The target is arsenate reductase (glutaredoxin) from Myxococcia.

Target sequence: MALPTSKDDLLLLHNPKCSKSRATRDLLEERGVDFRIRLYLEDPLDRGELAELAARLGKPAIGFTRTGQAEFAEAGLDPSSPDDAVLAAMAGAPILMERPILVRGDRAAIGRPPENVLQLLDPPLGE

Starting binder sequence: SRRFRRVMRRVMREAYRVLERYEEEYARLKRRAGTPEGRRRFERVVERIFRQLRRIVERHARELREIGIDVERFWERMKIYMPNTLDDAIDD

Modelled complex:
Amino acid sequence: MALPTSKDDLLLLHNPKCSKSRATRDLLEERGVDFRIRLYLEDPLDRGELAELAARLGKPAIGFTRTGQAEFAEAGLDPSSPDDAVLAAMAGAPILMERPILVRGDRAAIGRPPENVLQLLDPPLGE
Amino acid sequence: SRRFRRVMRRVMREAYRVLERYEEEYARLKRRAGTPEGRRRFERVVERIFRQLRRIVERHARELREIGIDVERFWERMKIYMPNTLDDAIDD
Repeated sequence: MALPTSKDDLLLLHNPKCSKSRATRDLLEERGVDFRIRLYLEDPLDRGELAELAARLGKPAIGFTRTGQAEFAEAGLDPSSPDDAVLAAMAGAPILMERPILVRGDRAAIGRPPENVLQLLDPPLGE
Repeated sequence: SRRFRRVMRRVMREAYRVLERYEEEYARLKRRAGTPEGRRRFERVVERIFRQLRRIVERHARELREIGIDVERFWERMKIYMPNTLDDAIDD
């Protein structure tokens, strides 16, 4: 199981209940961008996919973890926790993953603010 | 260990109290950070929060080292952890 690797296969990790996630989806649609949606709360990323996502984001695991969610503290995690433990907790509790995230090829970006994902549209799709 | 958990819980409780104190100001200034002046004000509140958090880590440094924590690394991770916690707390 792996995230898409083709630069023409854009994937938005989406939570429709999140205003920033909806705004990011709307922004991409407004720009005429072809992309797929993964509802990660219903179709969670596994540990391997989360590790790959961290690499494409260029962030330590805590850098895209919702550390203010109760599930984080309930998992016994703190700033000293190794990335492996954080990724494992995120796999077991998908609510912990920051959203939205757009994935393109070997890159990813968090849509906070939504416009942040637009950096991934250079180069344009199909080029 | 039980001692690790006790020490870590104490340090984190103190850190969370700092976040609670600044939560509303942080949220307000973040919403206004789209202009250069707003961004400067937002950056200043983040700096104030970081100074308070660093003081907590420094006050507990000996105890943290006794439970095996690399204090310098812990501080670098706190600088990622705490803004993420604040951002999540103000998220809708």

All structures, and all calls on whether binding rises, falls or holds, are computed rather than measured.

As a result of mutating binder Phe74 to His, much of the predicted affinity toward the target is lost. Phe74, in helix 3, rests against target Pro79 and Ser80, while the mutant cannot be placed reliably. A smaller, more polar ring probably makes a poor cover for the proline. The starting design remains the incumbent, the best design so far.

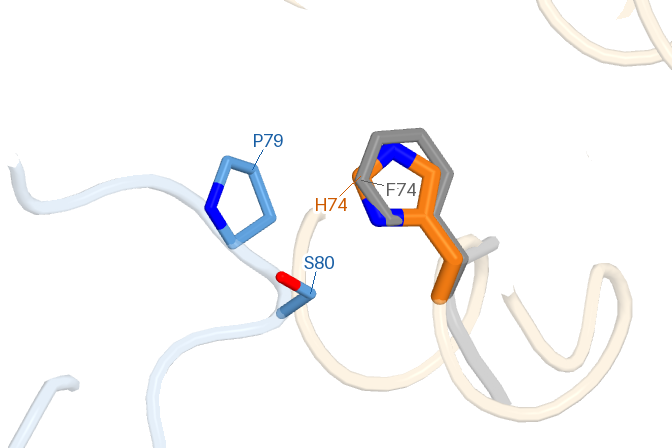
Phe74 to His laid onto the earlier pose, with the old side chain in gray, the new one in orange and target Pro79 and Ser80 in blue. Here and below, any dashes link polar atoms that lie close in one sampled model; the description keeps to bonds found in a majority of the models.

Binder Ile80 to Phe is evaluated for its effect on binding, and the computed call is strongly unfavorable. Ile80, in helix 3, lies against target Ile62, and with Phe no convincing complex emerges. Both side chains are hydrophobic, so the trouble is likely the ring's size or shape. Ile80 stays.

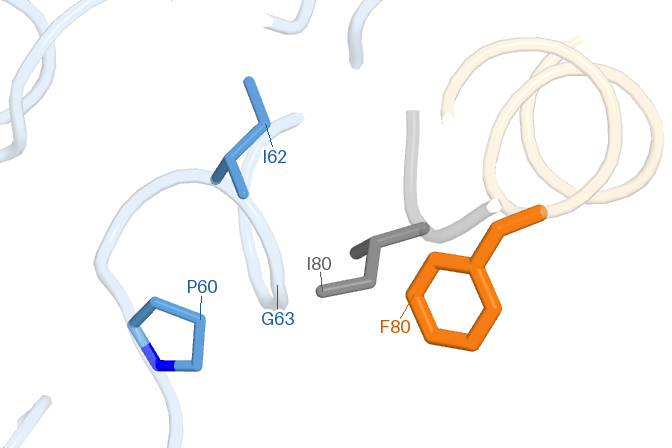
Ile80 to Phe, beside target Pro60, Ile62 and Gly63.

Should binder Arg77 to Ala be adopted, the target is expected to be held far more weakly. From helix 3, Arg77 leans on target Ile62 and Pro79, hydrogen bonds to the backbone of Pro79 and Ser81, and forms a salt bridge with Asp83. A methyl group offers neither that reach nor that charge, which may be why the mutant's placement is uncertain. Arg77 is retained.

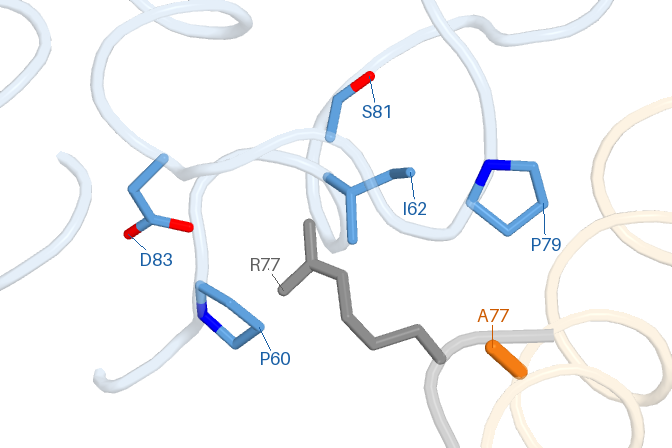
Arg77 to Ala, with target Ile62, Pro79, Ser81 and Asp83.

The binder mutant combining Ile69 to Ala, Thr85 to Lys and Asp92 to Ile loses much of its predicted affinity. In the incumbent, loop residue Ile69 grazes target Ser80, and the terminal Asp92 hydrogen bonds to target Ser19. Thr85, in helix 3, hydrogen bonds to target Thr67 and fits against Gly68. The mutant has no dependable binding mode and is dropped. A long lysine may fit badly in the threonine's place, but the three effects cannot be separated.

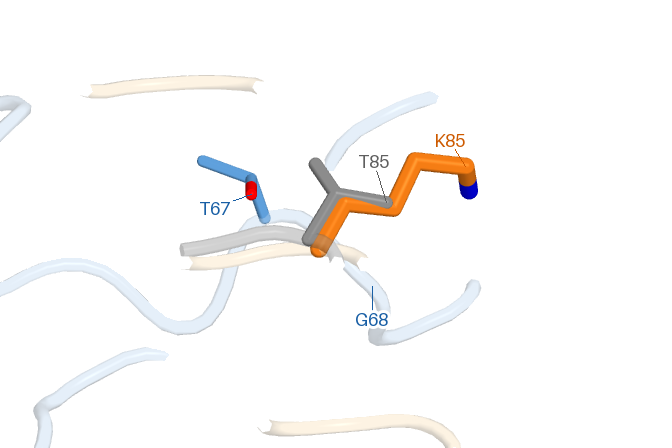
Thr85 to Lys, next to target Thr67 and Gly68.

The Phe4 to His mutant of the binder outperforms the incumbent in modelled binding. Either ring at this helix 1 position only brushes target Asp78 and Ser80. Histidine may suit those polar neighbors better, though the contacts show no clear cause. This mutant becomes the incumbent.

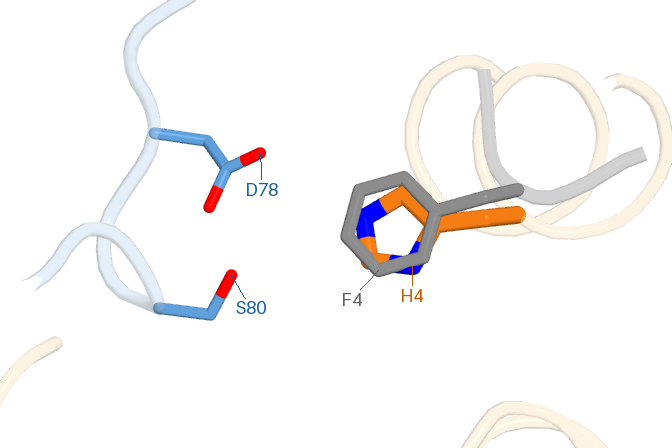
Phe4 to His, near target Asp78 and Ser80.

Following binder Met8 to Phe, Met12 to Phe and Tyr81 to Arg, predicted affinity falls far below the incumbent's. In helix 1, Met8 contacts target Asp78 and Met12 contacts target Pro79. Tyr81, in helix 3, nestles among target Thr67, Phe72, Asp78 and Pro79, and its backbone hydrogen bonds to Thr67. The mutant cannot be positioned with confidence and is discarded. A charge in the tyrosine's partly nonpolar site could be responsible, as could rigid rings replacing flexible methionines.

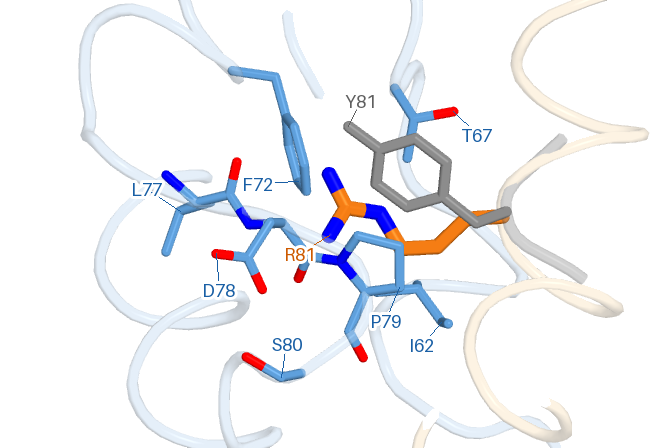
Tyr81 to Arg laid onto the earlier pose, among target Thr67, Phe72, Asp78 and Pro79.

As a result of binder Tyr81 to Asn, predicted affinity is lost. Asn81 hydrogen bonds to target Thr67 and the backbone of Ile62 and Thr65, but gives up the ring's contacts with Phe72, Asp78 and Pro79. The binder shifts: its Tyr16 and Arg73 gain hydrogen bonds, while its Asn84 and Thr85 lose bonds to target Ile62 and Thr67, respectively. The new polar contacts apparently do not repay these losses, and Tyr81 stays.

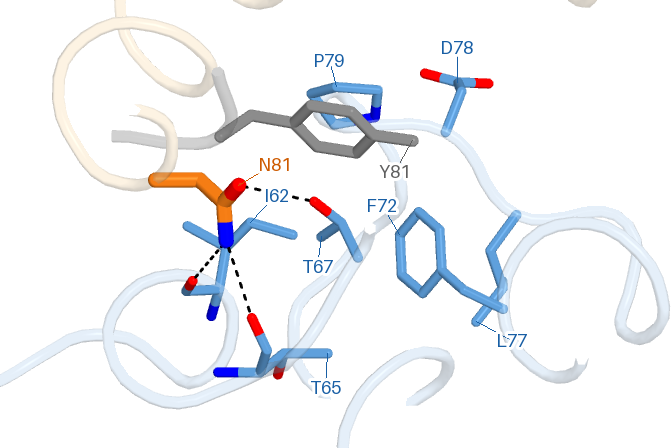
Tyr81 to Asn, with target Ile62, Thr65, Thr67, Phe72 and Pro79.

Binder Ile69 to Met, Phe74 to Leu and Asn84 to Leu are evaluated together, and the computed call on binding is unfavorable. Met69 makes fuller contact with target Ser80, and Leu74 still covers target Pro79 and Ser80. In helix 3, Leu84 touches target Gly63 but cannot make the asparagine's hydrogen bond to the Ile62 backbone, and binder Thr85 comes away from target Gly68. The lost bond is a plausible cost, though not an isolated one. None of these mutations is kept.

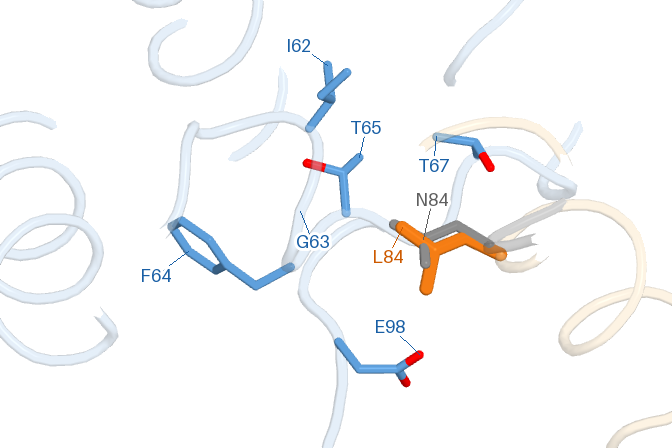
Asn84 to Leu, beside target Ile62, Gly63, Thr65 and Thr67.

Should binder Glu23 to Arg be adopted, the target is predicted to be held about equally tightly. Neither side chain at this helix 1 position makes lasting contact with the target, which may explain why reversing the charge matters so little. The salt bridge from binder Asp91 to target Arg99 disappears without evident cost. The incumbent is unchanged.

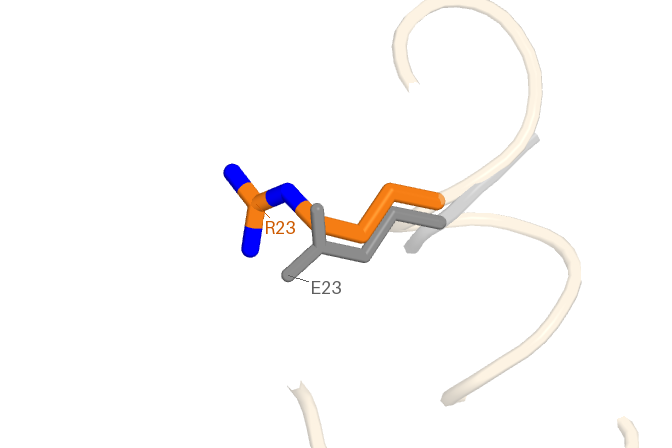
Glu23 to Arg, with no target residue close enough to draw.

The binder mutant carrying Met8 to Ile, Met12 to Gln and Tyr81 to Phe suffers a large loss of modelled affinity. Ile8 maintains contact with target Asp78, but Gln12 leaves target Pro79 and only skims Thr67 and Ala73. Phe81 sits against target Ile62, Thr67 and Pro79, losing Phe72, Asp78 and the backbone hydrogen bond to Thr67. Binder Thr85 also parts from target Gly68. Poorer cover of the proline and a differently seated ring may both contribute, and the mutant is set aside.

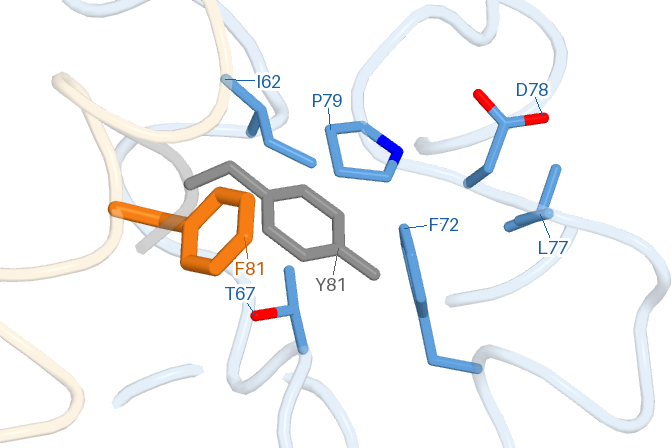
Tyr81 to Phe, among target Ile62, Thr67, Phe72 and Pro79.

The Tyr81 to Ser mutant of the binder underperforms the incumbent in predicted binding by a wide margin. Of the tyrosine's partners, the small serine reaches only target Thr67. Further along the binder, Asn84 moves its hydrogen bond from target Ile62 to Gly63, Thr85 loses its backbone bond to target Thr67, and Asp88 approaches the like charge of target Glu98. Together with the Asn mutant, this suggests that the tyrosine helps seat helix 3. Tyr81 is retained.

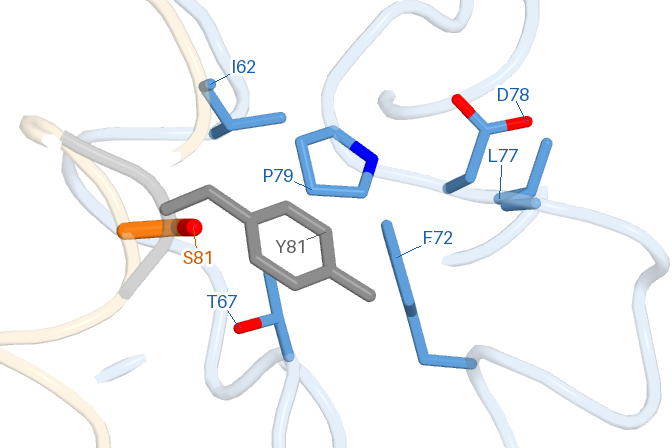
Tyr81 to Ser, with target Thr67, Phe72, Asp78 and Pro79.

Following binder Met8 to Ile, Tyr16 to Glu and Glu23 to Arg, computed affinity increases relative to the incumbent. All lie in helix 1, where Ile8 still meets target Asp78 and the other two have no persistent target partner. Binder Met12 gains contact with target Asp78, Asn84 with target Thr67, and Asp92 bonds to the target Ser19 backbone. Meanwhile binder Tyr81 leaves target Asp78, and Asp88 loses its bond to the target Gln69 backbone. Since Arg23 alone is neutral, the gain probably involves another of the mutations or their combination. All three join His4 in the new incumbent.

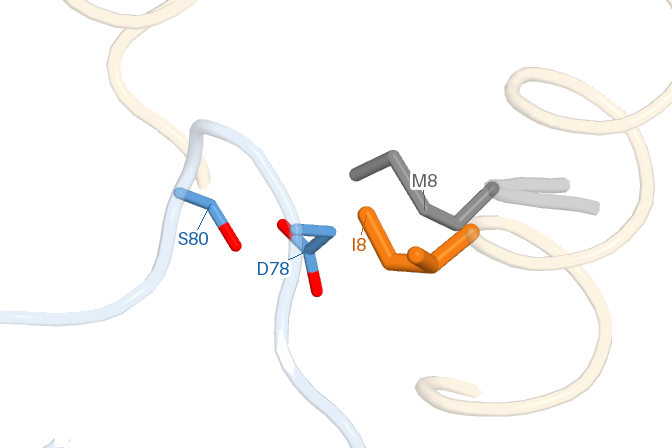
Met8 to Ile, near target Asp78 and Ser80.

As a result of binder Arg77 to Tyr, a great deal of predicted affinity is lost. No trustworthy arrangement of the complex is found. Tyrosine has bulk to offer target Ile62 and Pro79 but cannot form the salt bridge with Asp83. With Ala also faring badly, the position seems to need arginine's charge and flexible reach, and Arg77 stays.

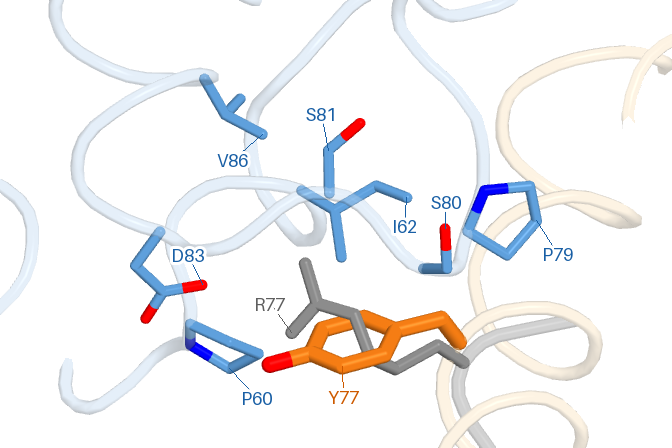
Arg77 to Tyr laid onto the earlier pose, with target Ile62, Pro79, Ser81 and Asp83.

Binder Ile69 to Met, Arg73 to Lys and Tyr81 to Phe are assessed jointly, and the predicted effect on binding is strongly unfavorable. Met69 settles against target Ser80, while Lys73, in helix 3, loses the arginine's faint touch there. Phe81 preserves the tyrosine's contacts and adds target Asp78. Binder Asn84 and Asp92 lose bonds to the backbone of target Thr65 and Ser19, though binder Asp88 regains its bond to the target Gln69 backbone. These modest changes hardly explain so large a drop. The missing hydroxyl is a suspect, but Phe81 is not tested alone. The incumbent stands.

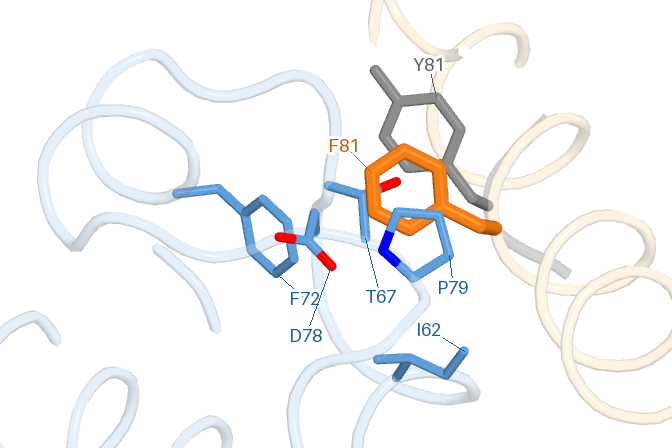
Tyr81 to Phe, beside target Thr67, Phe72, Asp78 and Pro79.

Should binder Met12 to Ile, Phe74 to Leu and Asp88 to Val be adopted, the target is expected to be held much more weakly. Ile12 and Leu74 keep their predecessors' partners. Val88, in helix 3, still lies against target Arg66, Gly68 and Gln69, but forfeits the salt bridge to Arg66 and the hydrogen bond to Gln69. Binder Ile8 and Asp92 also lose packing against target Asp78 and Ser19, respectively. Removing the carboxylate is a likely cost, although the other mutations may share the blame. None is carried forward.

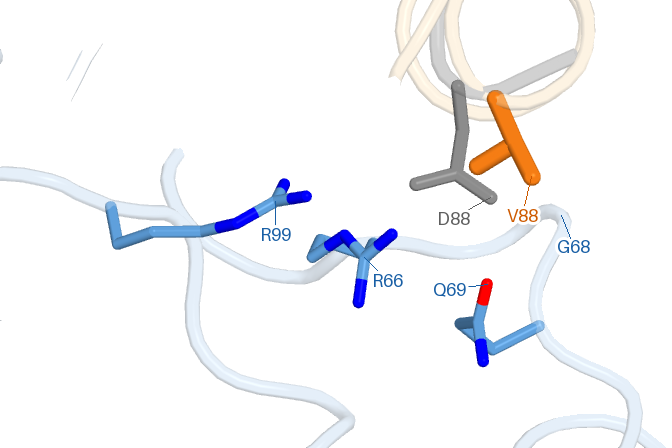
Asp88 to Val, with target Arg66, Gly68, Gln69 and Arg99.

The Pro83 to Ile mutant of the binder gains predicted affinity. Neither residue engages the target steadily, and binder Arg77 even loses its hydrogen bonds to the backbone of target Pro79 and Ser81, so the contacts do not explain the gain. Proline lacks the amide hydrogen needed for regular helical bonding, and replacing it may steady helix 3, which carries most of the interface. Ile83 is kept.

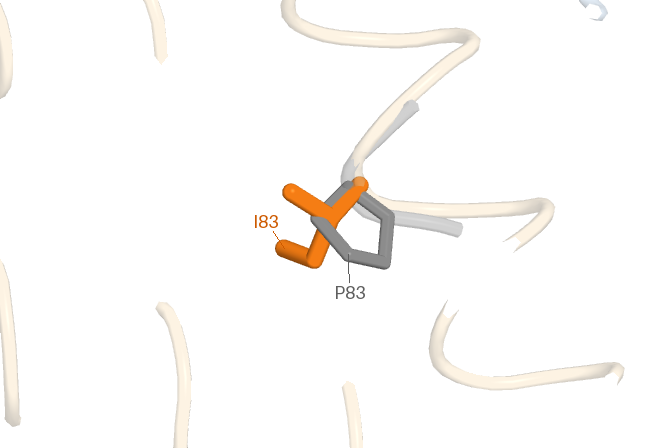
Pro83 to Ile, with no target residue near enough to show.

The best design overall carries Phe4 to His, Met8 to Ile, Tyr16 to Glu, Glu23 to Arg and Pro83 to Ile. It is predicted to bind far better than the starting design, and its interface is modelled with confidence.

Final binder sequence: SRRHRRVIRRVMREAERVLERYREEYARLKRRAGTPEGRRRFERVVERIFRQLRRIVERHARELREIGIDVERFWERMKIYMINTLDDAIDD

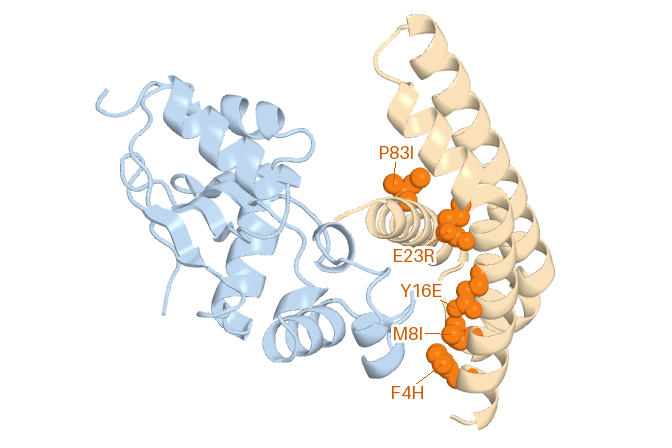
The final complex, with the target in pale blue, the binder in pale orange and side chains that differ from the start as orange spheres.

Against this target, the predictions favor a binder that surrounds target Pro79 with nonpolar side chains, here Met12, Phe74 and Met78, and sets an aliphatic Ile80 against target Ile62. They favor tyrosine at binder position 81, spanning target Thr67, Phe72 and Pro79, and arginine at 77, paired with target Asp83. Single mutations support the choices at 74, 77, 80 and 81. On the weaker evidence of combined mutations, the binder's far end does best with short polar residues: Asn84 for the backbone of target Ile62 and Thr65, Thr85 for target Thr67, Asp88 for target Arg66 and Gln69, and Asp92 for target Ser19.

The predictions argue against His at binder position 74, Ala or Tyr at 77, Phe at 80 and small polar residues at 81. They favor leaving these central contacts intact and making changes around them, such as a polar His4 at the rim and an isoleucine in place of the proline within helix 3.